# Reading the interface between a minibinder and an NTF2 family protein

The target is a nuclear transport factor 2 (NTF2) family protein from Bacteroidota. Its site consists mostly of loops, together with a few hydrophobic strand residues.

Target sequence: MKQIKQTIEAFVKGGDTNDKELLDKVVHPAYQNIQDGFFKEKGIYVISKTEYLDLVDKKTFGGSPRTIHYESLEQMGNIAIAKVVLESKYLKFFSTIVSVFESDRWLVISNIPIVEIKEPIA

Starting minibinder, 63 residues: MSYNDFSEKDKRKIVKEVEKEFAKLPKPGGLDEIAMVVLKVGKKFGIDETPDLLPKAFEIAQQ

Predicted complex (target, then binder):
């Protein structure tokens, strides 16, 4: 459980700090980000590891610190599923993050976010 | 009110304001910066369904 959380937290930190090298270490080669629009018109979009690392490196994605709250974390052998809430200054992410154990380490293999804009404090 | 509810003339005004706000940013815009611009411009034009402005703002950010 601690190692799974460490991998997830490194994945989040890698995005938040635009750290392509950290992401490369903790993201599985078959990684897919799967989302329904939000910053694009509706429809299913899939972002590969290579695409995600490039977006973070170019600072198109990431670059803002996010807090992590675990709603659940379930391990089923070599597969772990976390439902997390990530929160930045302007955005809130309800993410399902899937990790796998392979070659003596946990790697993030999928992120499925629902993203909301935070309302300003009145 | 949604961005999609505005006249074409008013939509052009909204787009120009989004462009102005992106030009003020000190660094390349990420998703958080796009969200900030959408909230700011939305408040100015009375857009309370702010997610409807996001695709246009993201498109502009990619130009």

All structures here are computed, and every effect on binding is a judgment drawn from a predicted interface, not a measurement. Each mutant is built from and compared with the template, the best design up to that point. Mutations always refer to the binder.

## Helices 2 and 3

What does P55V do in helix 3? Predicted affinity is about the same, so the template stays. Valine rests against target Lys40 as proline does, suggesting that either small nonpolar side chain serves this contact.

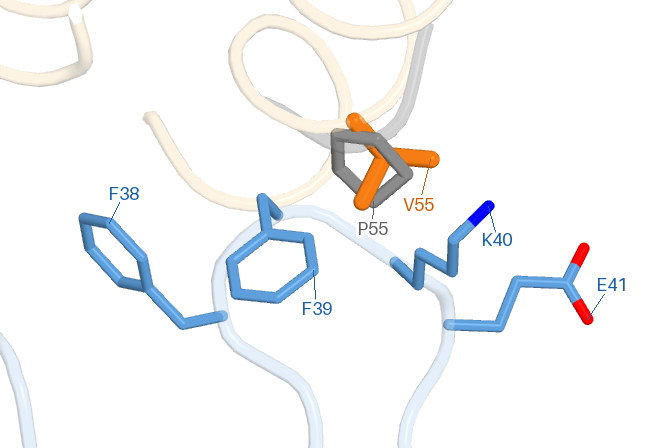
P55V near target Phe38, Phe39 and Lys40, with the old side chain gray, the new one orange and target residues blue. In every panel, a dashed line is a polar contact in that particular model; the description keeps to bonds found in a majority of the models.

How does D32V/M36W/P55N fare? Its predicted affinity is far lower. In the template, Asp32 on helix 2 hydrogen-bonds to target Ser88 and the backbone of Tyr90, while binder Met36 lies against that tyrosine. A valine side chain cannot make those bonds, but the mutant has no reliable placement, and any of its mutations could contribute.

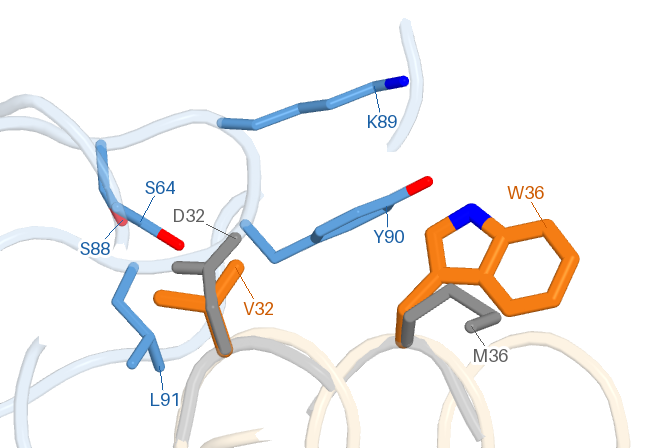
D32V and M36W overlaid on the template's pose, near target Ser88 and Tyr90.

What follows from L54F in helix 3? Predicted affinity is higher, and this mutant becomes the template. Both side chains meet target Phe38, Phe39 and Ile117, so the larger aromatic ring probably fills this hydrophobic patch more fully.

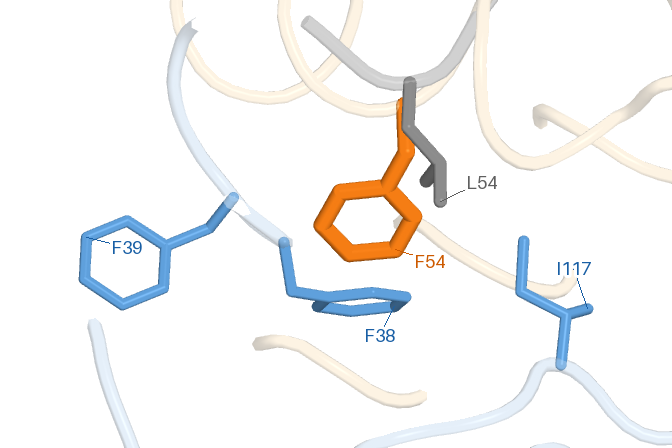
L54F with target Phe38, Phe39 and Ile117.

Where does G30S/D32F/M36Y stand? It is far lower in predicted affinity. The template's loop residue Gly30 only grazes target Lys59, Thr60 and Gly62, whereas Asp32 and Met36 both engage target Tyr90. Replacing the hydrogen-bonding aspartate with a bulky ring is a plausible cause, though the mutant's position is too uncertain to confirm it.

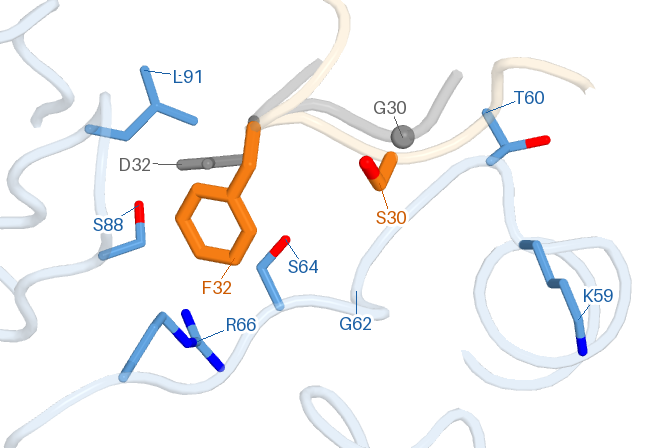
D32F and G30S overlaid on the template's pose, near target Gly62, Ser64 and Ser88.

What about T50H/P55L, both in helix 3? Predicted affinity is lower, and neither is kept. His50, like threonine, only skims target Ile117 and Glu119. Position 55 shifts its contact from target Lys40 to Phe39, and binder Ala35 gains target Ile117. These changes do not clearly explain the decline.

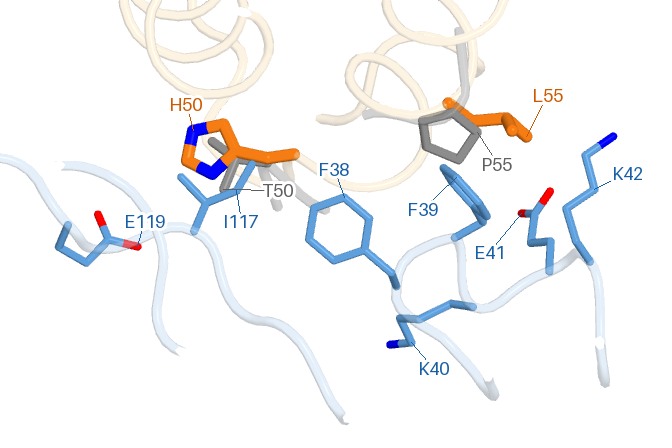
P55L and T50H with target Phe39, Lys40, Ile117 and Glu119.

How does D32L/P55L/Q62Y compare? The result is a far lower predicted affinity. The template's Pro55 and Gln62 touch target Lys40 and Thr60 respectively, but the mutant cannot be placed with confidence. Leucine is close to aspartate in shape yet lacks its polar end, which may account for part of the loss.

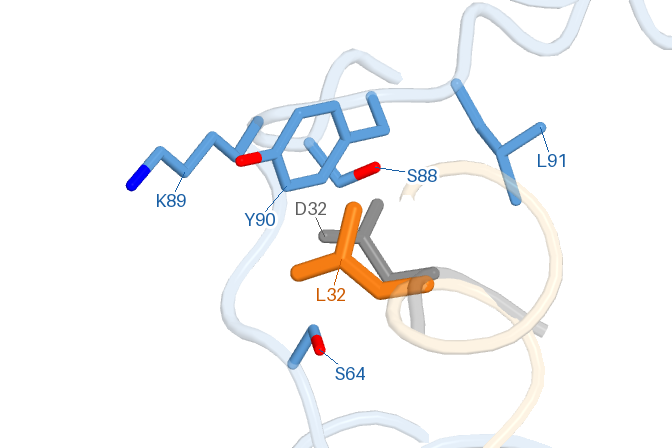
D32L overlaid on the template's pose, near target Ser64, Ser88 and Tyr90.

## The binder loop and helix 2

What happens with G30L/T50L/Q62N? Predicted affinity is higher, and all three mutations enter the template. Leu30 reaches target Gly63 and Leu50 settles against target Ile117, where their predecessors made only glancing contacts, while Asn62 withdraws from target Thr60. Binder Asp32, Val38 and Leu39 also gain target Lys89, Ile117 and Glu119 respectively. Added packing probably helps, but no single mutation can take the credit.

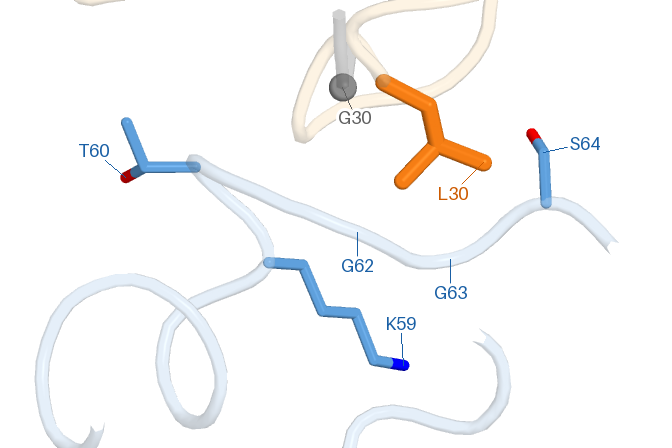
G30L with target Lys59, Gly62 and Gly63.

What is the effect of D32V/K43G/F54I? This mutant has far lower predicted affinity and no dependable bound arrangement. It removes the hydrogen-bonding group of Asp32, the charge with which Lys43 pairs with target Glu119, and the ring of Phe54. Glycine may also loosen helix 2, and these costs cannot be separated.

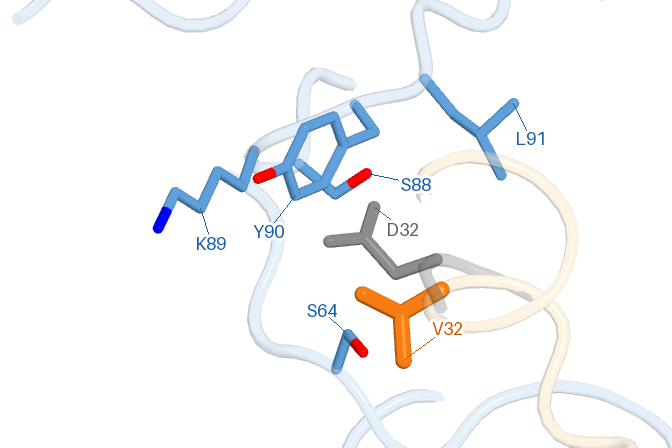
D32V overlaid on the template's pose, near target Ser88, Lys89 and Tyr90.

How do the conservative mutations L30M/D32E/M36F perform? Predicted affinity is far lower. Met30 still meets target Gly63, and Phe36 target Tyr90. Glu32 keeps aspartate's hydrogen bonds and adds one to the backbone of target Lys89, while binder Ala35 loses target Tyr90. The contacts hardly explain so large a drop, although the longer glutamate or bulkier phenylalanine might strain the fit.

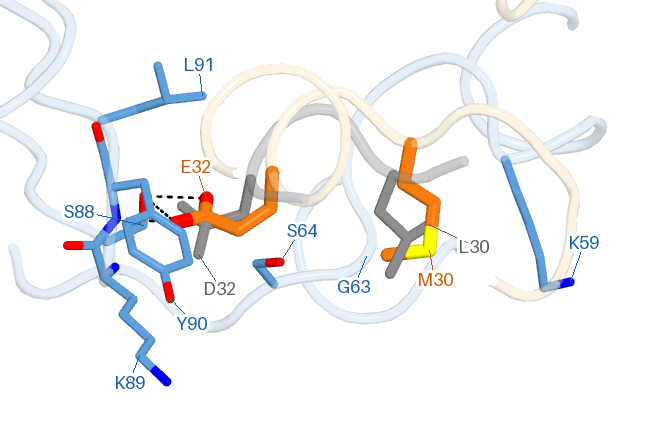
D32E and L30M with target Gly63, Ser88, Lys89 and Tyr90.

What does D32Q do alone? It leaves predicted affinity far lower, with no trustworthy placement on the target. This isolates position 32. Glutamine can form hydrogen bonds but is longer and neutral, so the target loops carrying Ser64, Ser88 and Tyr90 appear to favor aspartate's short reach, its charge, or both.

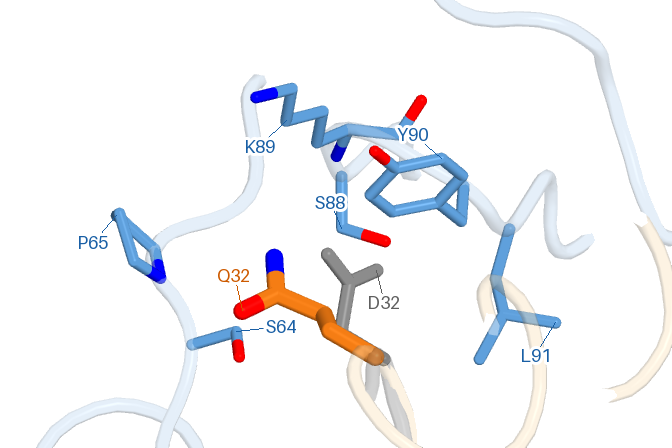
D32Q overlaid on the template's pose, near target Ser64, Ser88 and Tyr90.

Where does P28Y/L30Y/V38I land? Predicted affinity is far lower than the template's. Tyr28 gives up proline's contact with target Lys59, Tyr30 spreads over target Lys59, Gly62 and Gly63, and Ile38 keeps target Ile117. Farther away, binder Leu39 trades target Glu119 for Pro120, binder Lys43 loses its salt bridge, and binder Leu50 leaves target Ile117. The added bulk may shift the whole binder.

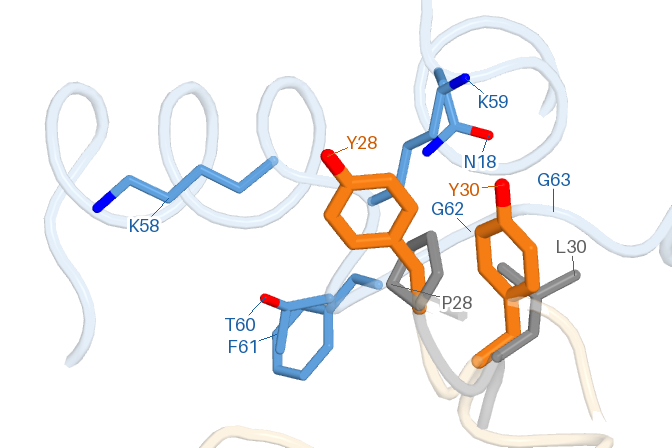
L30Y and P28Y with target Lys59, Gly62 and Gly63.

## The rim and center of the interface

What comes of N62Y near the end of helix 3? Predicted affinity is lower, so asparagine stays. Tyrosine leans on target Thr60, which asparagine scarcely reaches. The extra contact does not explain the result, and it shows that touching more of the target need not help.

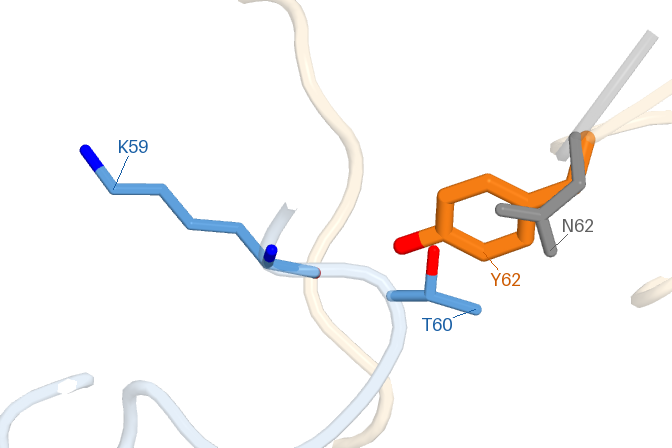
N62Y with target Lys59 and Thr60.

How does G29I/P55S fare? With higher predicted affinity, it becomes the template. Ile29, like glycine, only brushes target Lys59. Ser55 keeps proline's contact with target Lys40 and adds hydrogen bonds to the backbone of target Phe38 and Lys40. A small hydroxyl group suits exposed loop backbone, making serine the likelier contributor, though it is not tested alone. Elsewhere, binder Leu30 gains target Lys59 and binder Leu31 trades target Phe61 for Leu91, while binder Asp32 loses target Lys89 and the salt bridge from binder Lys43 disappears.

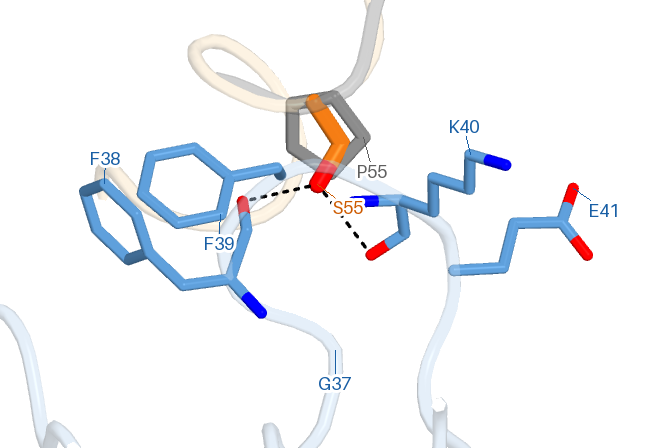
P55S with target Phe38, Phe39 and Lys40.

What results from D32N/V38T in helix 2? Predicted affinity is lower, and the template stands. Asn32 retains aspartate's hydrogen bonds, Thr38 still touches target Ile117, and binder Ala35 and Pro51 gain target Ile117 and Phe38 respectively. The cost may come from losing the charge at position 32, placing a polar threonine against isoleucine, or both.

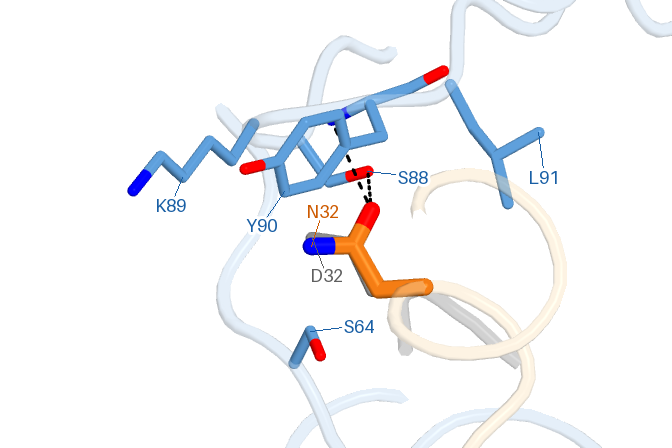
D32N with target Ser64, Ser88 and Tyr90.

What does P51S do in helix 3? Predicted affinity is essentially unchanged, and proline is retained. Both residues make only marginal contact with target Phe38, so little seems to depend on this exchange.

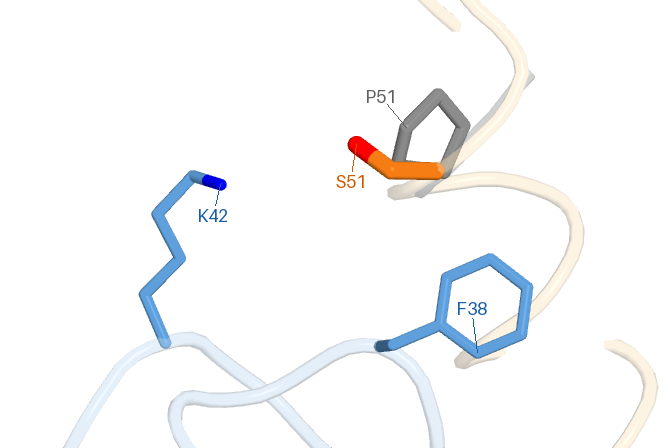
P51S with target Phe38 and Lys42.

And I29T in the binder loop? The mutant is about level with the template in predicted affinity and is not carried forward. Neither side chain does more than graze target Lys59, which fits a minor role for the side chain here.

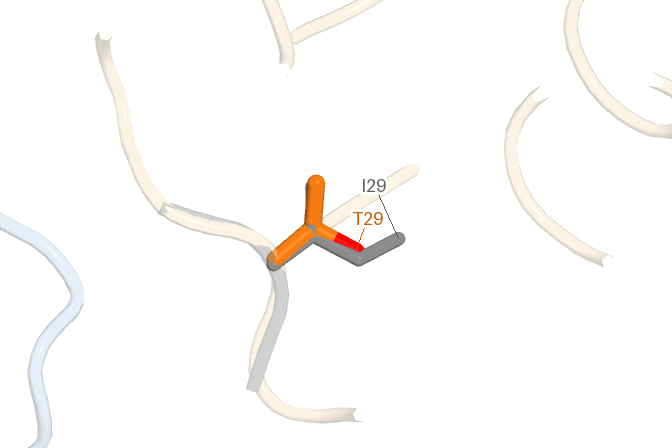
I29T, with no target residue close enough to be drawn.

How does P28S/L39Y/S55Y compare? Predicted affinity is far lower. Ser28 has less contact with target Lys59 than proline does. Tyr39 leaves target Tyr90 and Ile117 to lie against Glu119 and Pro120. Tyr55 touches target Phe39, Lys40 and Glu41 but lacks serine's hydrogen bonds. Binder Leu30 also loses target Lys59, while binder Ala35 gains target Ile117. The tyrosines may be too large for these sites, though neither is tested separately.

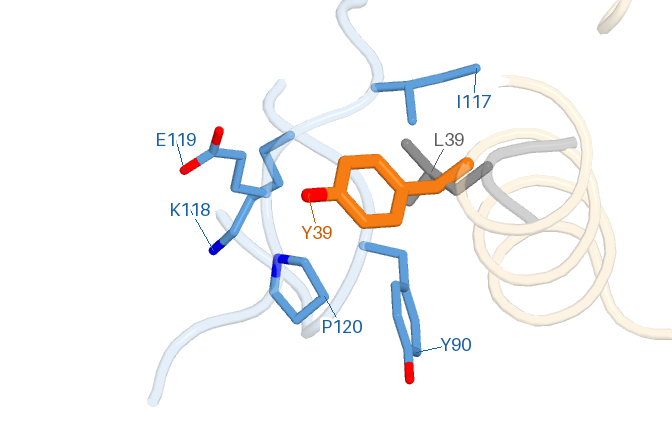
L39Y with target Tyr90, Ile117, Glu119 and Pro120.

## The whole interface

The best design is the template produced by G29I/P55S. It carries G29I/G30L/T50L/L54F/P55S/Q62N relative to the start, with far higher predicted affinity and a confidently modelled interface.

Final sequence: MSYNDFSEKDKRKIVKEVEKEFAKLPKPILLDEIAMVVLKVGKKFGIDELPDLFSKAFEIANQ

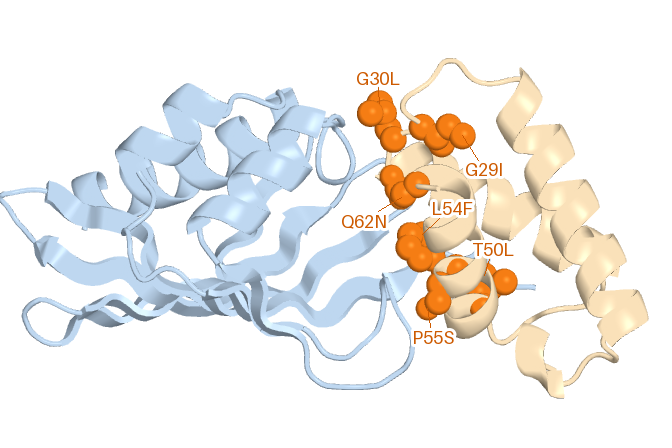
The final complex, with the target pale blue, the binder pale orange and side chains that differ from the start as orange spheres.

The predictions favor aspartate at binder position 32, hydrogen-bonded to target Ser88 and the Tyr90 backbone. Every mutant that replaces it has lower predicted affinity, even when those bonds survive. Around it, the binder's nonpolar Leu31, Ala35, Met36, Val38 and Leu39 cover target Phe39, Tyr90, Leu91 and Ile117.

On helix 3, the predictions favor phenylalanine at position 54 against target Phe38, Phe39 and Ile117, with binder Phe58 packed alongside. Leucines at positions 30 and 50 and a small hydrogen-bonding serine at 55 also appear favored, on evidence from combined mutations. Positions 29 and 51 tolerate the small polar residues tried. The changes to avoid, according to the predictions, are replacing Asp32, putting tyrosine at 62 and, less certainly, adding aromatic bulk at 28, 30, 36, 39 or 55.